Scientist: The target is DESAMIL20_827, a nucleoid-associated protein from Desulfurella, and the sequence used may be only one domain of it. Proteins of this class bind bacterial DNA. Here is the target: MTKGFGGFDMNSLMSQAKKMQKEIERIQQEAAKEITQVSVGGGMITVSANGDGEVVEIKISKELLSDDVEMLEDLLLSGVNEAIRKAKEKVKEKMSALTGGISIPGL
The binder is a 73-residue miniprotein, and it starts as: SPPPPEIVIDLTPHRDADGRLKITIPLRYEDDGVVTEMEITYPLPDTPDGRPNTNEPILEAVRAFIAEIKRRQ

Modelled complex:
Amino acid sequence: MTKGFGGFDMNSLMSQAKKMQKEIERIQQEAAKEITQVSVGGGMITVSANGDGEVVEIKISKELLSDDVEMLEDLLLSGVNEAIRKAKEKVKEKMSALTGGISIPGL
Amino acid sequence: SPPPPEIVIDLTPHRDADGRLKITIPLRYEDDGVVTEMEITYPLPDTPDGRPNTNEPILEAVRAFIAEIKRRQ
Repeated sequence: MTKGFGGFDMNSLMSQAKKMQKEIERIQQEAAKEITQVSVGGGMITVSANGDGEVVEIKISKELLSDDVEMLEDLLLSGVNEAIRKAKEKVKEKMSALTGGISIPGL
Repeated sequence: SPPPPEIVIDLTPHRDADGRLKITIPLRYEDDGVVTEMEITYPLPDTPDGRPNTNEPILEAVRAFIAEIKRRQ
């Protein structure tokens, strides 16, 4: 085994890479369980989504039942899209912070 | 991360025994302590990118739920 001046060590580099891979896997598993909640229409519709981009809950206030259905549909669609977008954005931000801004294929 | 919400329901499209892709949509409404809940299942077509569009089924589920709430009132 030859040790170069300056402290570079192939075993250390491979250990760091393995540790990073395990951390990425951990964050992906935790992000799938994390719930992101958004509200639209001043709180009249609340939508919750997970890190896989799946909507898990929709709550609708009774105030929307007295409005026309077109307004309710527009708010619902907006809330669903925003919840999914934000939930996925959180996962991307966590991955970007870990990798220094470099996308990892398959993530 | 925050604790799970009071209801966690899987909205992931799933296949039934016939292999048809479906989504189940939970809906909840509360007025004066009276809770109305419904789960509505809709068929979905497969999509080329593997990410089925759930917006139309969600809108249809909301319409059916509003009709049910108004029927009970």
How does that starting design sit on the target?

Colleague: The prediction doesn't settle on a placement it can trust, so I can't name a reliable contact for any binder residue. The binder itself has a proline-rich start, several strands, and a long helix near its C-terminal end. Keep in mind that structures and outcomes alike are computed estimates of interface quality, and no experiment stands behind them.

Scientist: Then the starting design is the baseline. Characterise the predicted binding outcome of R51L+R63E.

Colleague: Impaired binding, by prediction, so the baseline stays. R51 is in a loop and R63 is on the helix. One mutation removes a positive charge and the other reverses one. Neither version has a trustworthy pose, so the contacts can't explain the loss, and the pair can't tell us which mutation matters.

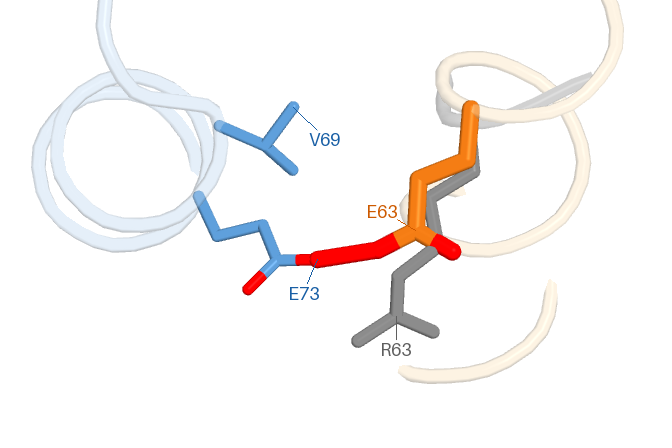
Close-up of R63E, with the old side chain gray, the new one orange, and target residues V69 and E73 blue. Here and below, any dashes link polar atoms that lie close in one sampled model; the text counts only contacts that most of the models share.

Scientist: Could you check whether V62L gives the target a stronger partner than the baseline?

Colleague: No, an equivalent one is predicted, and the baseline is kept. Position 62 is on the binder's helix. Leucine is a little larger than valine but just as greasy, so a neutral result is plausible. Without a reliable pose, that rests on side-chain character alone.

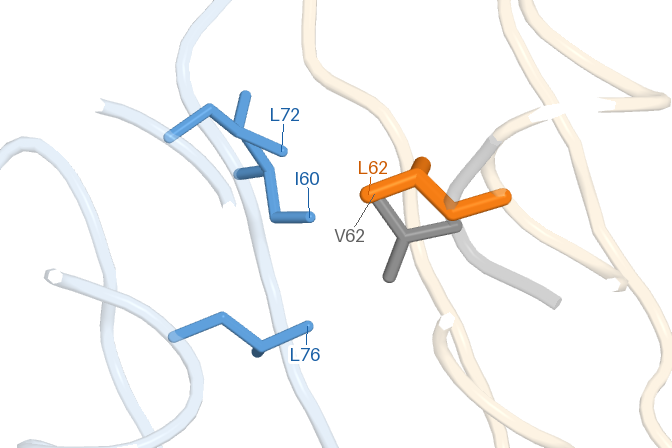
Close-up of V62L, with target residues I60, L72 and L76.

Scientist: Statement: V62Y+I69T would impair recognition of the target. True?

Colleague: True, recognition is predicted to be impaired, and the variant is dropped. Both positions are on the helix. Tyrosine brings a bulky ring with a hydroxyl to 62, while threonine makes 69 smaller and more polar. There is still no dependable pose, and the two effects can't be separated here.

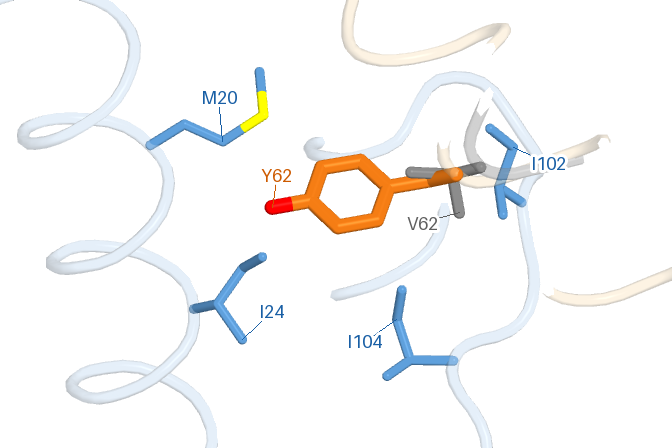
Close-up of V62Y from the double variant, with the old binder laid onto the new pose and target residues M20, I24, I102 and I104.

Scientist: True or false: compared with the baseline, D31S changes predicted binding very little.

Colleague: False; binding is predicted to deteriorate, so D31 stays. This residue is on a strand, and serine takes away its negative charge while remaining polar. The charge may be what matters, but no trusted contact is available to show a partner for it.

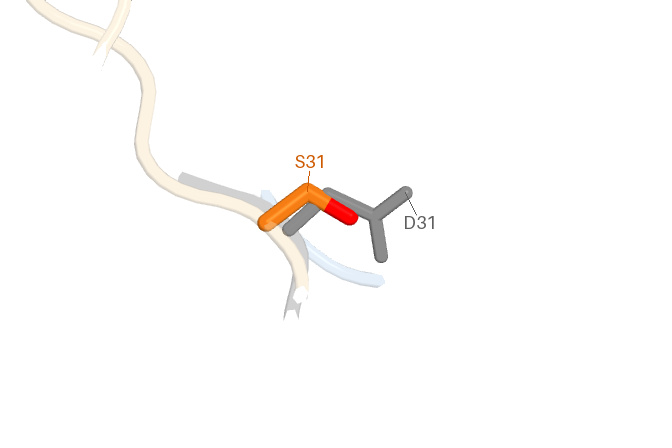
Close-up of D31S, with the old binder laid onto the new pose and no target residue close enough to be drawn.

Scientist: Characterise the predicted outcome of V62Y by itself.

Colleague: Impaired binding again, and the baseline is unchanged. This variant isolates one half of the earlier pair: tyrosine at 62 is enough to lower the prediction without any help from I69T. Since leucine is tolerated there, the ring or its hydroxyl is a likelier problem than a modest increase in size. The pose remains too uncertain to say more.

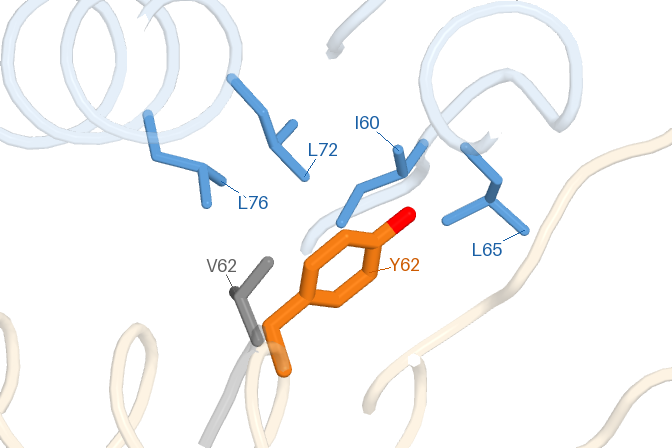
Close-up of V62Y, with target residues I60, L65, L72 and L76.

Scientist: And I69S: does it make a stronger partner than the baseline?

Colleague: No, a weaker one is predicted, and I69 is retained. On the helix, serine replaces a large greasy side chain with a small polar one. Lost hydrophobic surface is the natural suspect, though no reliable contact confirms it.

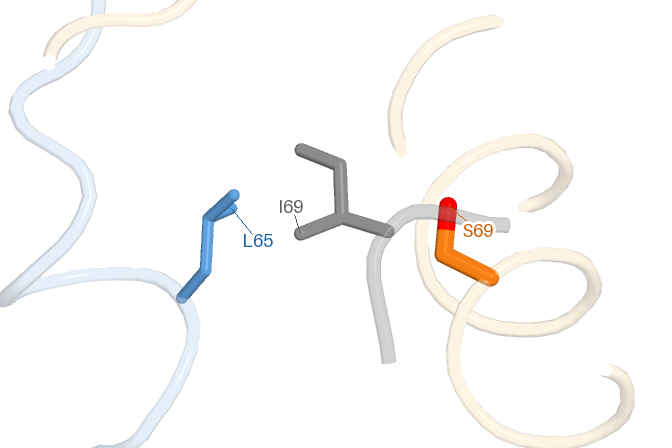
Close-up of I69S, with target residue L65.

Scientist: Statement: I66K would impair recognition. True?

Colleague: True, the model expects impaired recognition, and the baseline holds. Position 66 is on the helix too. Lysine swaps a hydrophobic side chain for a long, positively charged one, which would suit a greasy contact poorly. Whether 66 makes such a contact can't be read from a pose this uncertain.

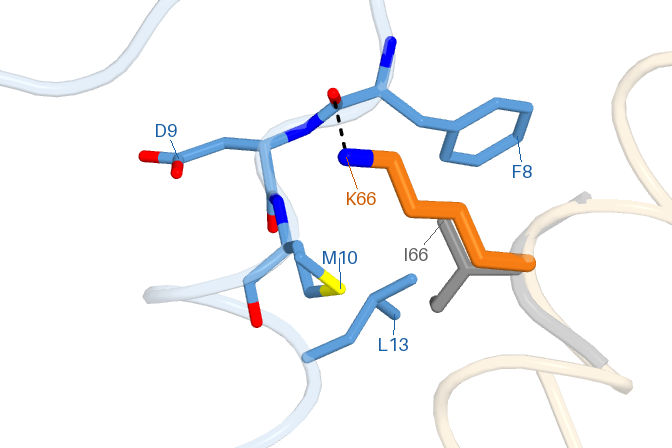
Close-up of I66K, with the old binder laid onto the new pose and target residues F8, D9, M10 and L13.

Scientist: True or false: E6H changes predicted binding very little.

Colleague: False; binding is predicted to improve by a large margin, and E6H becomes the new baseline. Position 6 is on the binder's first strand. The glutamate had no dependable contact, whereas the histidine rests against the target's K59 in a pose the prediction now trusts. That isn't a simple charge match, because glutamate would be the obvious partner for a lysine. Histidine's flat ring may suit the lysine's long side chain, but one contact hardly accounts for so large a gain.

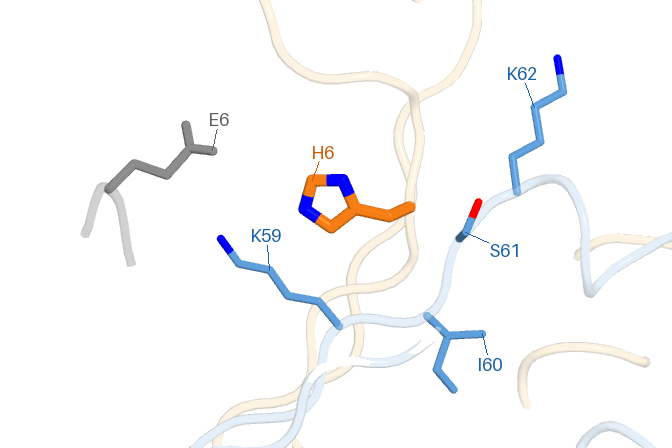
Close-up of E6H, with the old binder laid onto the new pose and target residues K59, I60, S61 and K62.

Scientist: With contacts to read now, characterise the predicted outcome of R51K+L59Y.

Colleague: Severely impaired binding, by prediction, and the trusted pose is lost. The baseline stays with E6H. In it, the loop residue R51 sits near the target's K88, a like charge, and lysine would keep that positive charge. On the helix, L59 packs against the target's E73, L76 and L77. A bulkier, more polar tyrosine may fit that largely greasy spot badly, but the mutations came together, so the blame isn't settled.

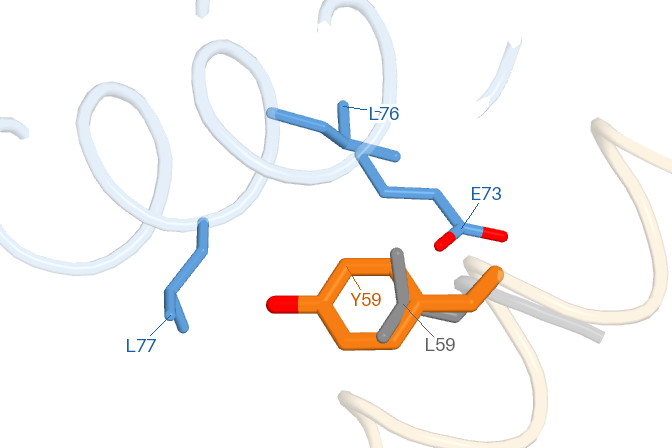
Close-up of L59Y, with target residues E73, L76 and L77.

Scientist: Does I7S+R63L give the target a stronger partner?

Colleague: No, a far weaker one is predicted, again without a reliable pose, so both mutations are rejected. In the baseline, I7 on the first strand packs on the target's L65, and its backbone hydrogen-bonds with the backbone of I60. R63 on the helix forms a salt bridge with the target's E73. Serine offers little greasy surface and leucine has no charge to pair with E73, so either change could hurt. The pair doesn't say how much each contributes.

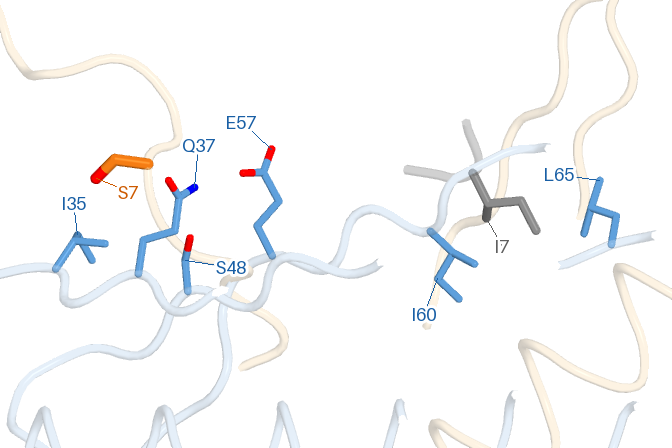
Close-up of I7S, with the variant laid onto the earlier design's pose and target residues I35, Q37, S48, E57, I60 and L65.

Scientist: Statement: L11S would impair recognition. True?

Colleague: True, impaired recognition is predicted, and L11 stays in the baseline. This loop leucine packs against the target's V55, V56 and I58, and its backbone hydrogen-bonds with that of V56. Serine keeps a backbone hydrogen bond, now with V55, and its side chain adds another to V55's backbone. The greasy packing disappears, though, and the extra polar contact apparently doesn't make up for it.

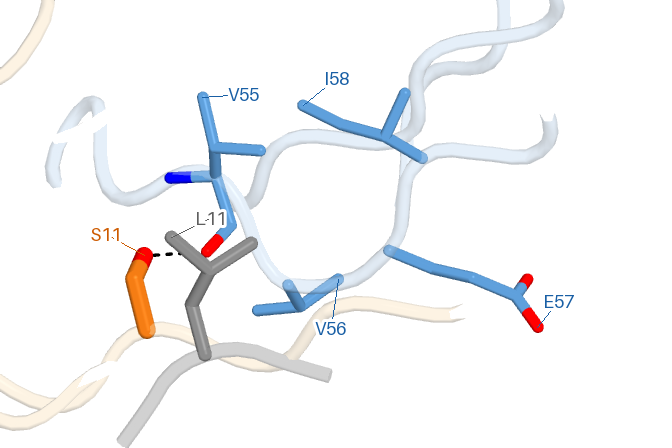
Close-up of L11S, with target residues V55, V56, E57 and I58.

Scientist: True or false: D10R leaves predicted binding much the same.

Colleague: False; binding is predicted to improve, and D10R joins E6H in the baseline. At this loop position, aspartate sits close to the target's E57, negative beside negative. Arginine turns that into a salt bridge, which is the likely reason for the gain. Elsewhere, the binder's I9 gains a contact with the target's I60, while L59 loses one with L76.

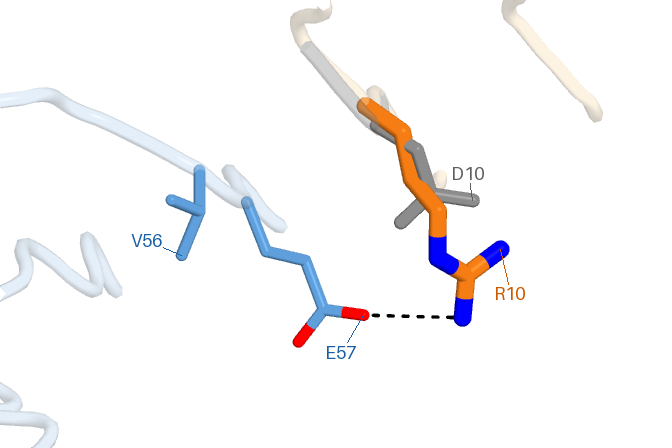
Close-up of D10R, with target residues V56 and E57.

Scientist: V62Y did poorly before there was a trusted pose. Characterise its predicted outcome on this baseline.

Colleague: Impaired binding once more, so V62 remains. The valine packs on the target's I60 and L76; the tyrosine keeps I60 but trades L76 for L72. Around it, the binder's I7 and I9 both lose contact with I60, and I66 loses L72, while V8 picks up E57. A bulky ring seems to cost more greasy packing nearby than it gains.

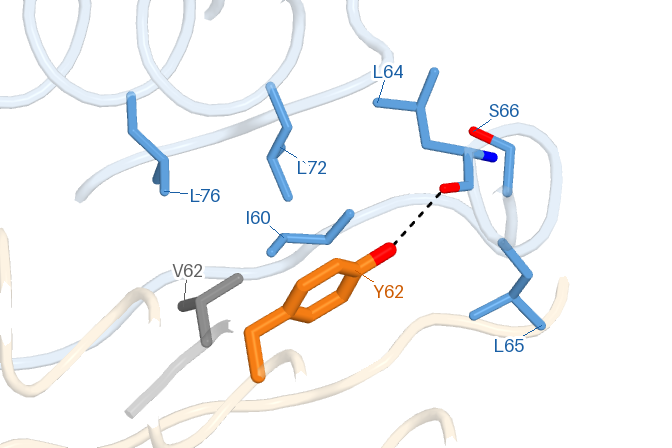
Close-up of V62Y on the newer baseline, with target residues I60, L64, L65, S66, L72 and L76.

Scientist: What about I58Y: a stronger partner than the baseline?

Colleague: No, a much weaker one is predicted, and the baseline doesn't move. The binder's I58, on the helix, packs on the target's own I58 and on L76 and V80. Tyrosine holds on to V80 and reaches V55, but loses the other two. The binder's I7 and I9 also let go of I60, and D31 lets go of K62. V8 gains E57 and L59 gains L76, which evidently isn't enough. The larger, more polar side chain probably fits this greasy pocket poorly.

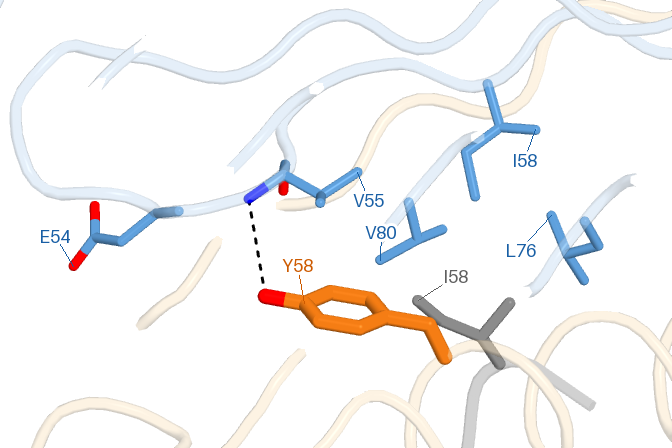
Close-up of I58Y, with target residues E54, V55, I58, L76 and V80.

Scientist: Statement: L11P+P13E would impair recognition. True?

Colleague: Not true; recognition is predicted to improve, and both mutations enter the baseline. The contacts don't explain why. In the loop, P11 still packs on the target's V55 and V56, but it gives up the contact with I58 and the backbone hydrogen bond with V56. On the second strand, P13 has almost no contact with the target's E54; glutamate packs on it, yet places two negative charges side by side. The binder's I58 gains V55 but loses L76, I7 loses L65 and I9 loses I60. Neither mutation can claim the gain alone.

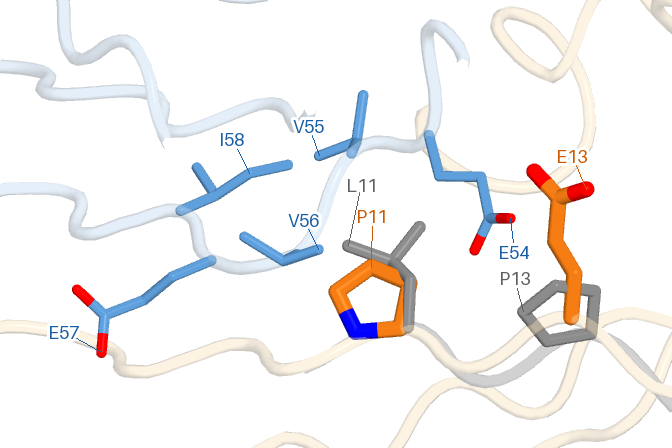
Close-up of L11P+P13E, with target residues E54, V55, V56, E57 and I58.

Scientist: True or false: V62M changes predicted binding very little.

Colleague: True; it comes out about level, so the baseline keeps its valine. Methionine stays on the target's I60 and L76 and adds L72 and E73. The binder's I7 also gains L65, but I66 loses L72 and I69 loses L65. Those gains and losses may roughly cancel, which fits a swap of one flexible greasy side chain for a smaller one.

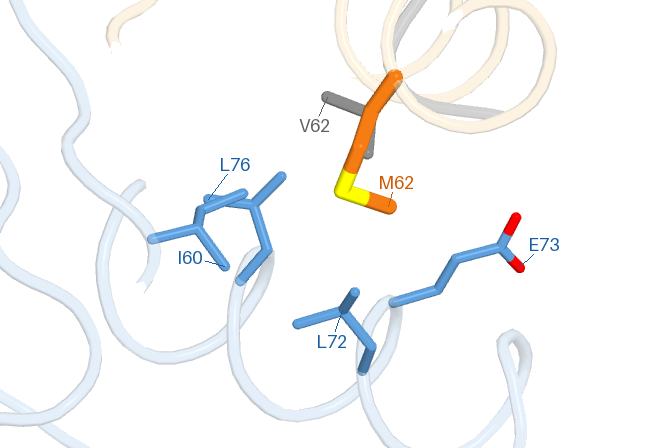
Close-up of V62M, with target residues I60, L72, E73 and L76.

Scientist: Which design is the overall best, then?

Colleague: The baseline as it now stands, with E6H, D10R, L11P and P13E. It is predicted to be far better than the start, with a confident interface, though whether it really binds is unknown. Its sequence: SPPPPHIVIRPTEHRDADGRLKITIPLRYEDDGVVTEMEITYPLPDTPDGRPNTNEPILEAVRAFIAEIKRRQ

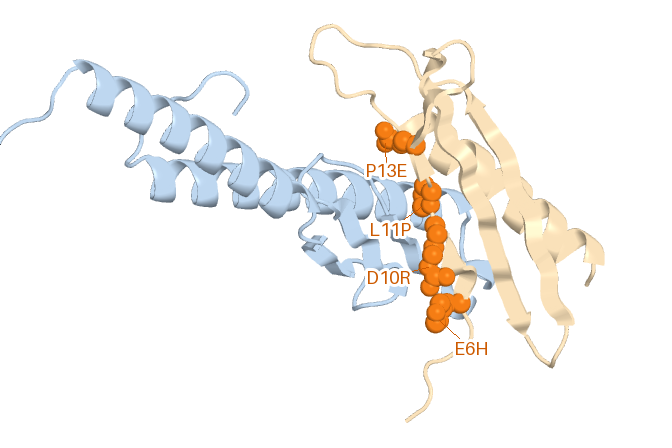
The whole final complex, with the target pale blue, the binder pale orange, and side chains that differ from the start as orange spheres.

Scientist: What does this target want from a binder?

Colleague: The predictions favor a greasy helix face with well-placed charges around it. On the binder's helix, I58, L59, V62, I66 and I69 lie against target residues including V55, I58, I60, L65, L72, L76 and L77. Position 62 accepts valine, leucine or methionine about equally, but tyrosine scores worse each time. Keep isoleucine at 58 rather than tyrosine, and avoid lysine at 66 and serine at 69. Leucine at 59 looks sensible, although its tyrosine was tried only alongside R51K.

Charges should oppose their neighbors. R10 pairs with the target's E57, the clearest lesson here, since aspartate there does worse. D31 pairs with K62, and losing its charge to serine is unfavorable. R63 pairs with E73; both replacements, glutamate and leucine, appear in losing pairs, so its importance is likely but not isolated.

On the first strand, histidine at 6 is strongly preferred to glutamate, and I7 supplies a backbone hydrogen bond to the target's I60, though its serine was tested only in a pair. At 11, leucine beats serine, and proline works in company with E13. Be wary of reading E13 as a rule: it sits beside the target's E54, a like charge, and its own effect is untested. Position 51 is also open, because both of its replacements came with a second mutation.